# Substitutions in a minibinder against a dihydrodipicolinate synthase family protein

The target was a dihydrodipicolinate synthase family protein from Pseudomonadota.

Target sequence: MKTIEGIIPVMLTPFTADNKIDYLGLKRLIDWYIENGADALFAVCHESSEMQYLTLEERVELASFVVEYSQQRVPVIASGHISDDLEQQIQELNAMAATGIDALVLVTNHLDPHNEGTTVFLRTLDALLMSLPESMALGLYECPAPYRRLLTDEELLYCAQSGRFQILKDVSCDLPTVTRRVQLTQHTPMTIVNANAAIAWEAMLAGSKGF

Starting minibinder sequence: SLSPKQISLFLFLILQSGTNEEEQEEVMEAVIRIIKELIKNNKDDEVRKAYEKLKEAKGKNFEEFSIAFDKALKVMF

Predicted complex (target, then binder):
């Protein structure tokens, strides 16, 4: 498994005037990011990729396109689940896992949609882990929408020590938190990549592995 | 450590992230800090390369970078 780190732009989903995915624009964006030194691409992400407005078939098509067009020039990671229902999440995530992405990114708020706490989070996580391909490298993203569900240290260590997760996209927006999470995960396969632009430089100096 | 190409991409992504006036001010301050740190560490060439690269892309991100660059230079000189 490759380490996923460095500069990881979230792929914007360009749309035509009739609200279809502009694949010509997407080709140009992929080439531009890779030419300028992106270390990986994050396709099908909630905020910039507008995934909540795409059907599952469109999310799968988008991820497959980014994988195919990149031709392994860089790793491609993607999210793709938007449902709060466990059975539907399993369906969505398995469809995304089949696209050839290098890591499948779980959005933390979907594992605890009602903010009930660690027991619910870990129970849902374990069910997903049992239902997803064991060979599929995973990631985590603390997406701000619909609500920003930050991992507790217990949850972070559980994921990091499981050996199933390669990356956390940290949205704590707090340099001391990023610094502490880097320390907690430093002997695990999981890397911390900071999502907050305002602290991005300092977070890298503190040991986060990307932005 | 970031290569010279990656410095310009990094700055571009930081500038692109501001979606309202408050966030834009925060990312501008971050870019100014980064430029000052790069100049302090004798990375002037990397800052110049980032300027030229963002100039090629044009638009809002270049205008904001140019403002940040000028502010960083005024403080340094």
């Amino acid at each position: 498994m490759k380490t996923i780190e460095g500069i990881i732009p979230v792929m914007l989903t360009p749309f035509t005037a009739d609200n279809k995915i502009d694949y010509l624009g997407l080709k140009r964006l992929i080439d531009w990011y890779i030419e300028n030194g992106a270390d990986a691409l994050f396709a099908v992400c909630h905020e910039s990729s507008e995934m909540q407005y795409l059907t599952l078939e469109e999310r799968v098509e988008l991820a497959s396109f980014v994988v195919e067009y990149s031709q392994q020039r860089v790793p491609v990671i993607a999210s793709g689940h938007i449902s709060d229902d466990l059975e539907q999440q399993i369906q969505e995530l398995n469809a995304m896992a089949a696209t050839g992405i290098d890591a499948l990114v779980l959005v933390t708020n979907h594992l605890d949609p009602h903010n009930e706490g660690t027991t619910v989070f870990l129970r849902t996580l374990d069910a997903l882990l049992m239902s997803l391909p064991e060979s599929m490298a995973l990631g985590l993203y603390e997406c701000p929408a619909p609500y920003r569900r930050l991992l507790t240290d217990e949850e972070l260590l559980y994921c990091a020590q499981s050996g199933r997760f390669q990356i956390l996209k940290d949205v704590s927006c707090d340099l001391p938190t990023v610094t502490r999470r880097v320390q907690l995960t430093q002997h695990t396969p999981m890397t911390i990549v900071n999502a907050n632009a305002a602290i991005a430089w300092e977070a890298m100096l503190a040991g986060s592995k990307g932005f | 450590s970031l290569s010279p190409k990656q410095i310009s991409l990094f700055l571009f992504l930081i500038l692109q992230s501001g979606t309202n006036e408050e966030e834009q001010e925060e990312v501008m301050e971050a870019v100014i800090r980064i430029i000052k740190e790069l100049i302090k560490n004798n990375k002037d060439d990397e800052v110049r390369k980032a300027y030229e690269k963002l100039k090629e892309a044009k638009g809002k991100n270049f205008e904001e970078f140019s403002i940040a660059f000028d502010k960083a230079l005024k403080v340094m000189f």

All structures and binding effects described here were computed, and none was measured.

## Round 1: L9T

The substitution L9T, in the binder's first helix, was predicted to destabilize the complex severely. Leucine had rested against target I7, W32, Y33 and A38, whereas the threonine variant could not be placed reliably on the target. A short, partly polar side chain probably could not fill this largely hydrophobic site, and L9 was retained.

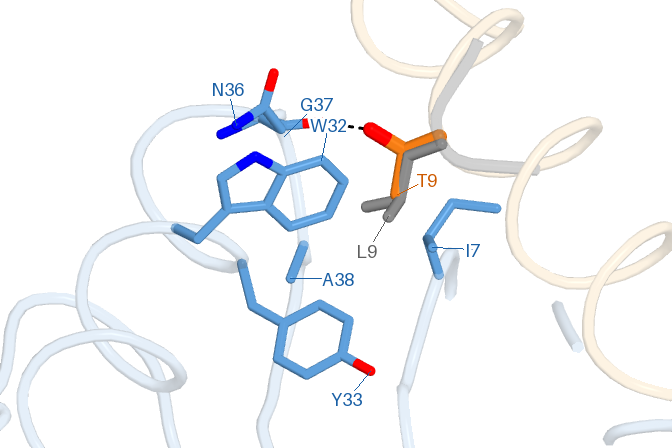
Binder substitution L9T beside target I7, W32, Y33, N36, G37 and A38, with the old side chain in gray, the new one in orange and target residues in blue. In every panel, a dashed line is a polar contact in that particular model; the text follows the consensus of the predictions, so the two can differ.

## Round 2: I14M

I14M, further along the first helix, was predicted to stabilize the complex. Isoleucine had touched target A197, A200 and F211, and methionine kept A197 and F211. Elsewhere, binder L2, L13 and E37 lost contact with target M204, F211 and W201, respectively. These losses do not explain the gain, although a flexible, unbranched side chain may have fitted the nonpolar surface more comfortably. The M14 variant became the best design so far.

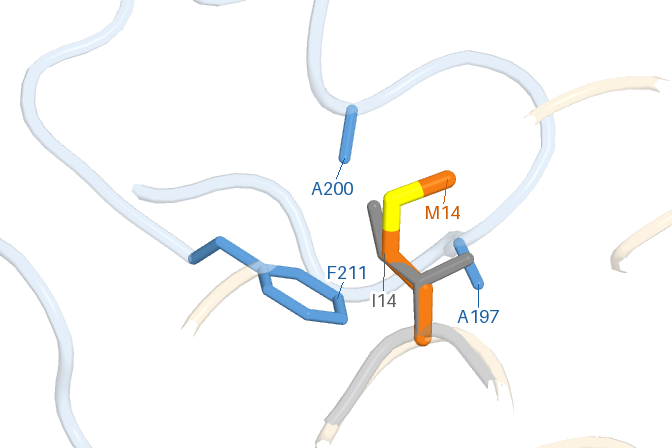
Binder substitution I14M with target A197, A200 and F211.

## Round 3: I34V

In the second helix, I34V was predicted to destabilize the complex relative to the M14 design. Valine, one carbon smaller than isoleucine, still lay against target W201, and binder L13 regained target F211. The contacts therefore offered no clear cause, and the substitution was dropped.

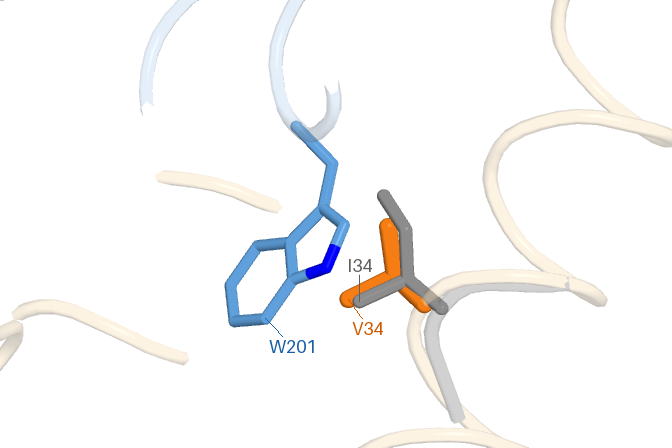
Binder substitution I34V with target W201.

## Round 4: Q6Y

A destabilized complex was also predicted for Q6Y, in the first helix. Glutamine had touched target I7 and G37 and formed hydrogen bonds to the G37 backbone and to D39. Tyrosine kept these neighbours and the D39 bond, also leaning against D39, but its backbone partner switched to target I7. Binder L9 meanwhile lost target Y33, suggesting that the bulky ring disturbed the adjacent packing. Q6 was kept.

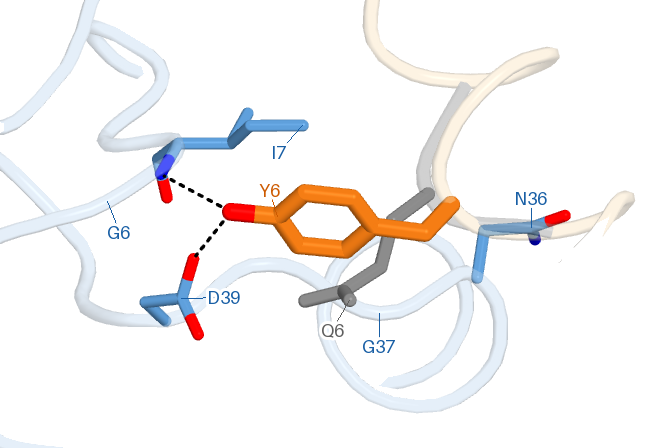
Binder substitution Q6Y with target G6, I7, N36, G37 and D39.

## Round 5: L9V

L9V was predicted to destabilize the complex greatly. In the best design so far, leucine reached target I7, W32, Y33, N36 and A38; with valine, no dependable binding arrangement emerged. Since valine is entirely nonpolar, hydrophobicity alone seemed insufficient here, and leucine's length and shape probably mattered too. Leucine stayed.

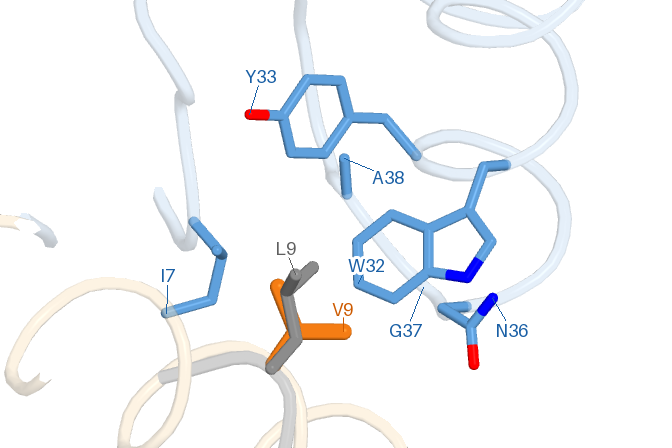
Binder substitution L9V with target I7, W32, Y33, N36, G37 and A38.

## Round 6: L13G

For L13G, in the first helix, the prediction was a large destabilization. Leucine had covered target P9, and the glycine variant had no trustworthy modelled position on the target. Glycine removes the side chain and also favors helices poorly, so lost packing and a looser helix may both have contributed. The substitution was discarded.

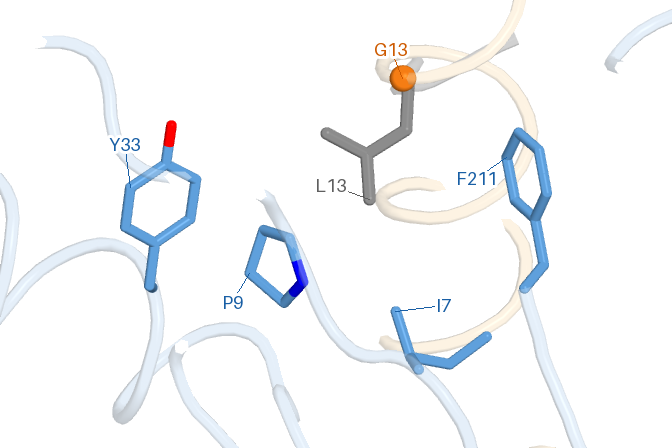
Binder substitution L13G with target I7, P9, Y33 and F211.

## Round 7: L9S

Serine at binder position 9, L9S, was predicted to destabilize the complex sharply. It only grazed target N36 and G37, abandoning leucine's hydrophobic partners, and the binder shifted. Binder K5 lost its hydrogen bond to the target E35 backbone, while Q6 lost both target I7 and its bond to the G37 backbone. New contacts from binder L2, F10 and F12 to target W201, I7 and N36, respectively, evidently did not compensate. Together with threonine and valine, this suggested that leucine anchored the helix in a way that smaller residues could not. L9 remained.

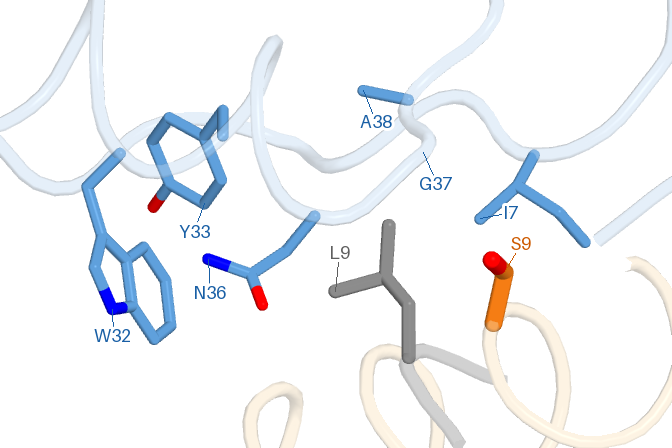
Binder substitution L9S with target I7, W32, Y33, N36, G37 and A38.

## Round 8: I34T

I34T, in the second helix, was predicted to stabilize the complex. Threonine preserved the contact with target W201, while binder L13 recovered target F211 and M14 reached target A200. Valine, of similar size, had also restored the L13 contact yet fared worse than isoleucine, so neither that contact nor smaller size explained the gain. The hydroxyl group or the seating of M14 may have made the difference, although no hydrogen bond from T34 to the target appeared. The best design so far now carried M14 and T34.

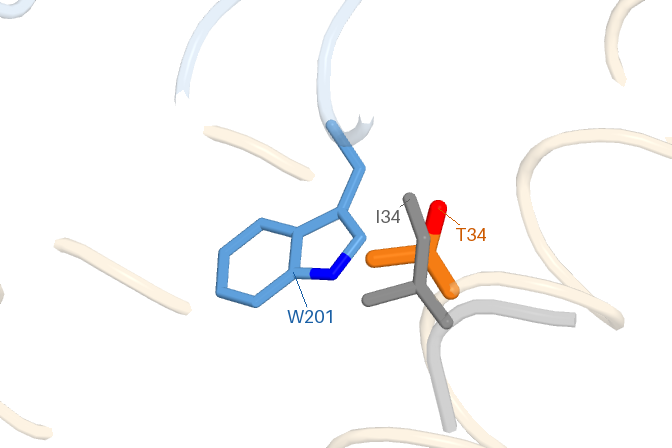
Binder substitution I34T with target W201.

## Round 9: F10M

Against this new design, F10M in the first helix was predicted to destabilize the complex heavily. Phenylalanine had nestled among target A200, W201, M204 and F211. Methionine kept W201 and F211 but exchanged A200 and M204 for target I7. Binder L9 gained target G37, while Q6 lost its packing and backbone hydrogen bond there. A broad, rigid ring probably filled this partly aromatic site better than a flexible chain, and F10 was retained.

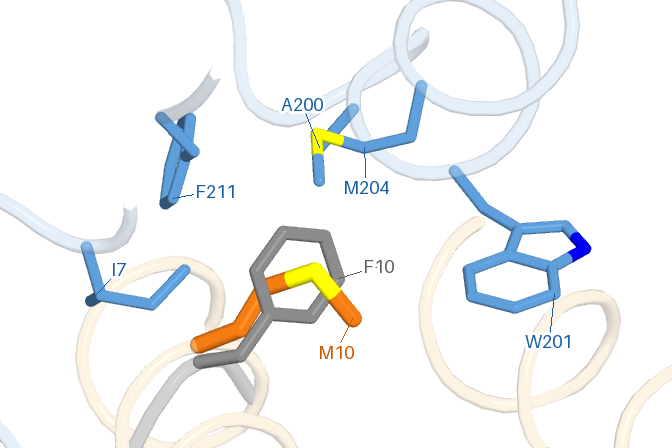
Binder substitution F10M with target I7, A200, W201, M204 and F211.

## Round 10: I7L

The substitution I7L, in the binder's first helix, was predicted to destabilize the complex substantially. Neither side chain made lasting contact with the target, so the interface contacts did not account for the result. The altered branching may have upset the binder's own packing. Isoleucine was kept.

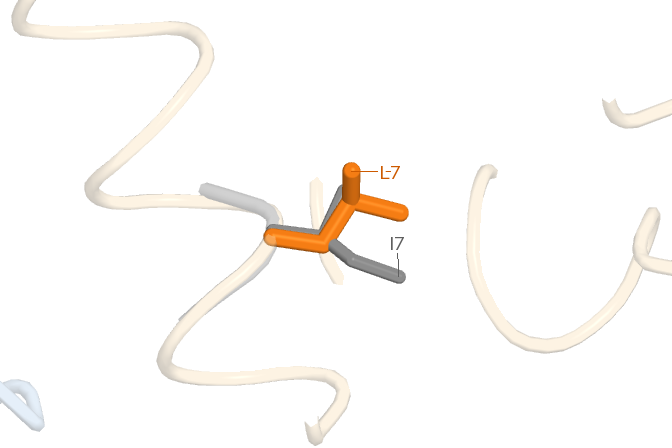
Binder substitution I7L, with no target residue near enough to be drawn.

## Round 11: E29D

E29D, in the second helix, was predicted to leave the stability of the complex about the same. Neither acidic residue engaged the target consistently, which probably explains why shortening the chain while keeping its charge mattered little. It was not adopted.

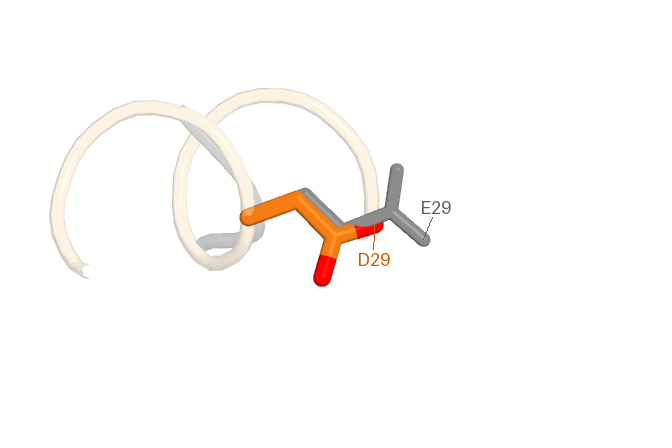
Binder substitution E29D, with no target residue near enough to be drawn.

## Round 12: S8A

No appreciable change in stability was predicted for S8A, in the first helix. Serine and alanine both lacked a persistent partner on the target, so the hydroxyl group seemed dispensable. The design kept S8.

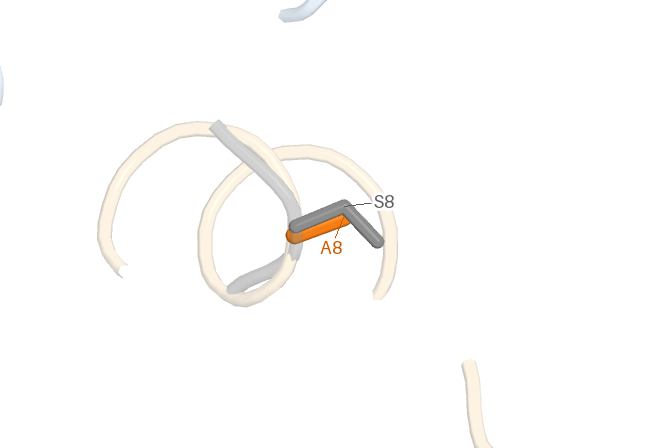
Binder substitution S8A, with no target residue near enough to be drawn.

## Round 13: F12Y

F12Y, also in the first helix, left the predicted stability essentially unchanged. Both rings lay against target W32, and the added hydroxyl formed no hydrogen bond to the target. The shared aromatic ring apparently supplied what this contact needed, and F12 stayed.

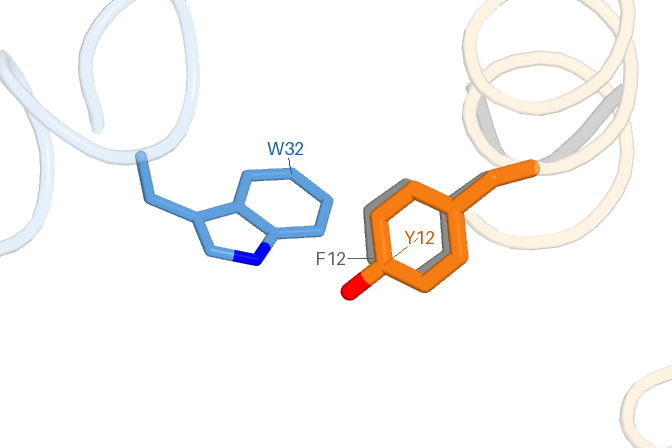
Binder substitution F12Y with target W32.

## Round 14: E37D and L38I

Introduced together in the second helix, E37D and L38I were predicted to stabilize the complex. Glutamate had only brushed target W201, whereas aspartate lay against it and formed a hydrogen bond with it. Isoleucine maintained leucine's contact with the same tryptophan, and binder R33 added packing against its salt-bridge partner, target E202. The shorter acid may have been better placed to accept a bond from the indole NH, but neither substitution was tried alone, so neither could be credited separately. Both joined the best design so far.

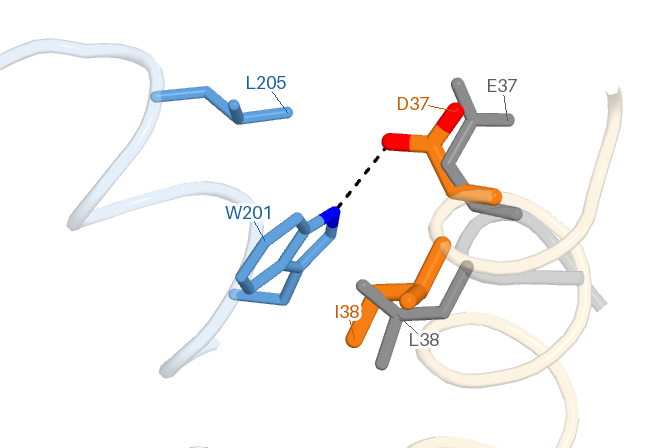
Binder substitutions E37D and L38I with target W201 and L205.

## Round 15: E26M

E26M, in the second helix, was predicted neither to stabilize nor to destabilize the complex noticeably. Glutamate had made only marginal contact with target A198, and methionine found no regular partner. The position seemed too peripheral for added hydrophobicity to help, and E26 was kept.

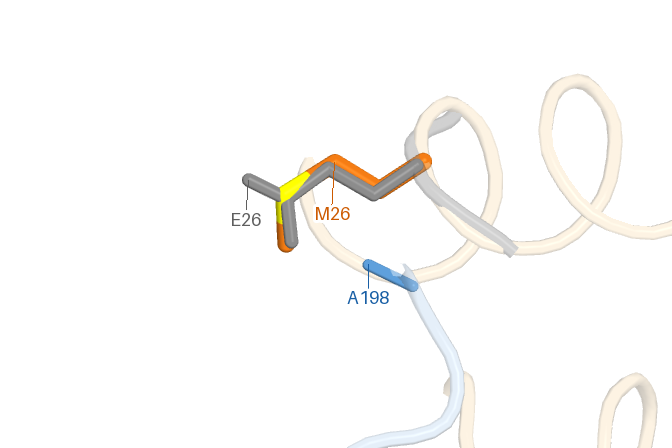
Binder substitution E26M with target A198.

## The final design and what the target favors

The best design overall combined I14M, I34T, E37D and L38I. Its interface was modelled with confidence, and its complex was predicted to be much more stable than the starting one.

Final sequence: SLSPKQISLFLFLMLQSGTNEEEQEEVMEAVIRTIKDIIKNNKDDEVRKAYEKLKEAKGKNFEEFSIAFDKALKVMF

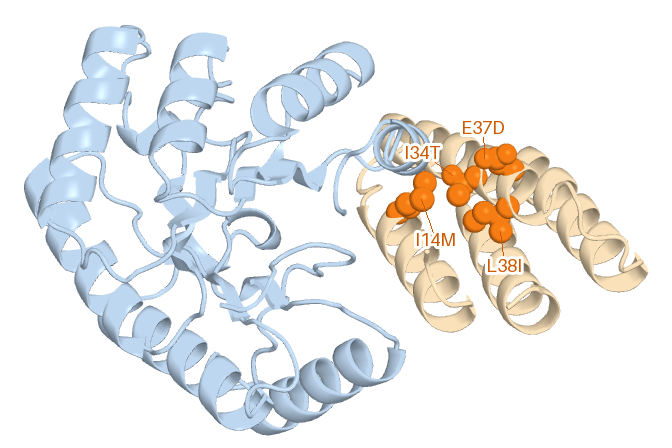
The final complex, with the target in pale blue, the binder in pale orange and side chains that differ from the start as orange spheres.

In the first helix, the predictions favored substantial hydrophobic side chains of particular shapes. These were L9 against target I7, W32, Y33 and A38; aromatic F10 among target A200, W201, M204 and F211; L13 over target P9 and F211; and flexible M14 beside target A197, A200 and F211. Either phenylalanine or tyrosine suited binder position 12, against target W32. Binder Q6 supplied hydrogen bonds to target D39 and the G37 backbone, and the unvaried K5 bonded to the target E35 backbone.

In the second helix, the predictions favored surrounding target W201 with mixed polar and nonpolar groups: threonine at position 34, and aspartate at 37 together with isoleucine at 38. Binder A30 and R33 met target A198, and R33 paired with target E202, although neither binder position was varied.

The predictions argued most strongly against smaller residues at binder position 9, methionine at 10, glycine at 13 and leucine at 7, even though that last position lay outside the interface. Tyrosine at 6 and valine at 34 were also disfavored, while the substitutions tried at 8, 26 and 29 offered no predicted advantage.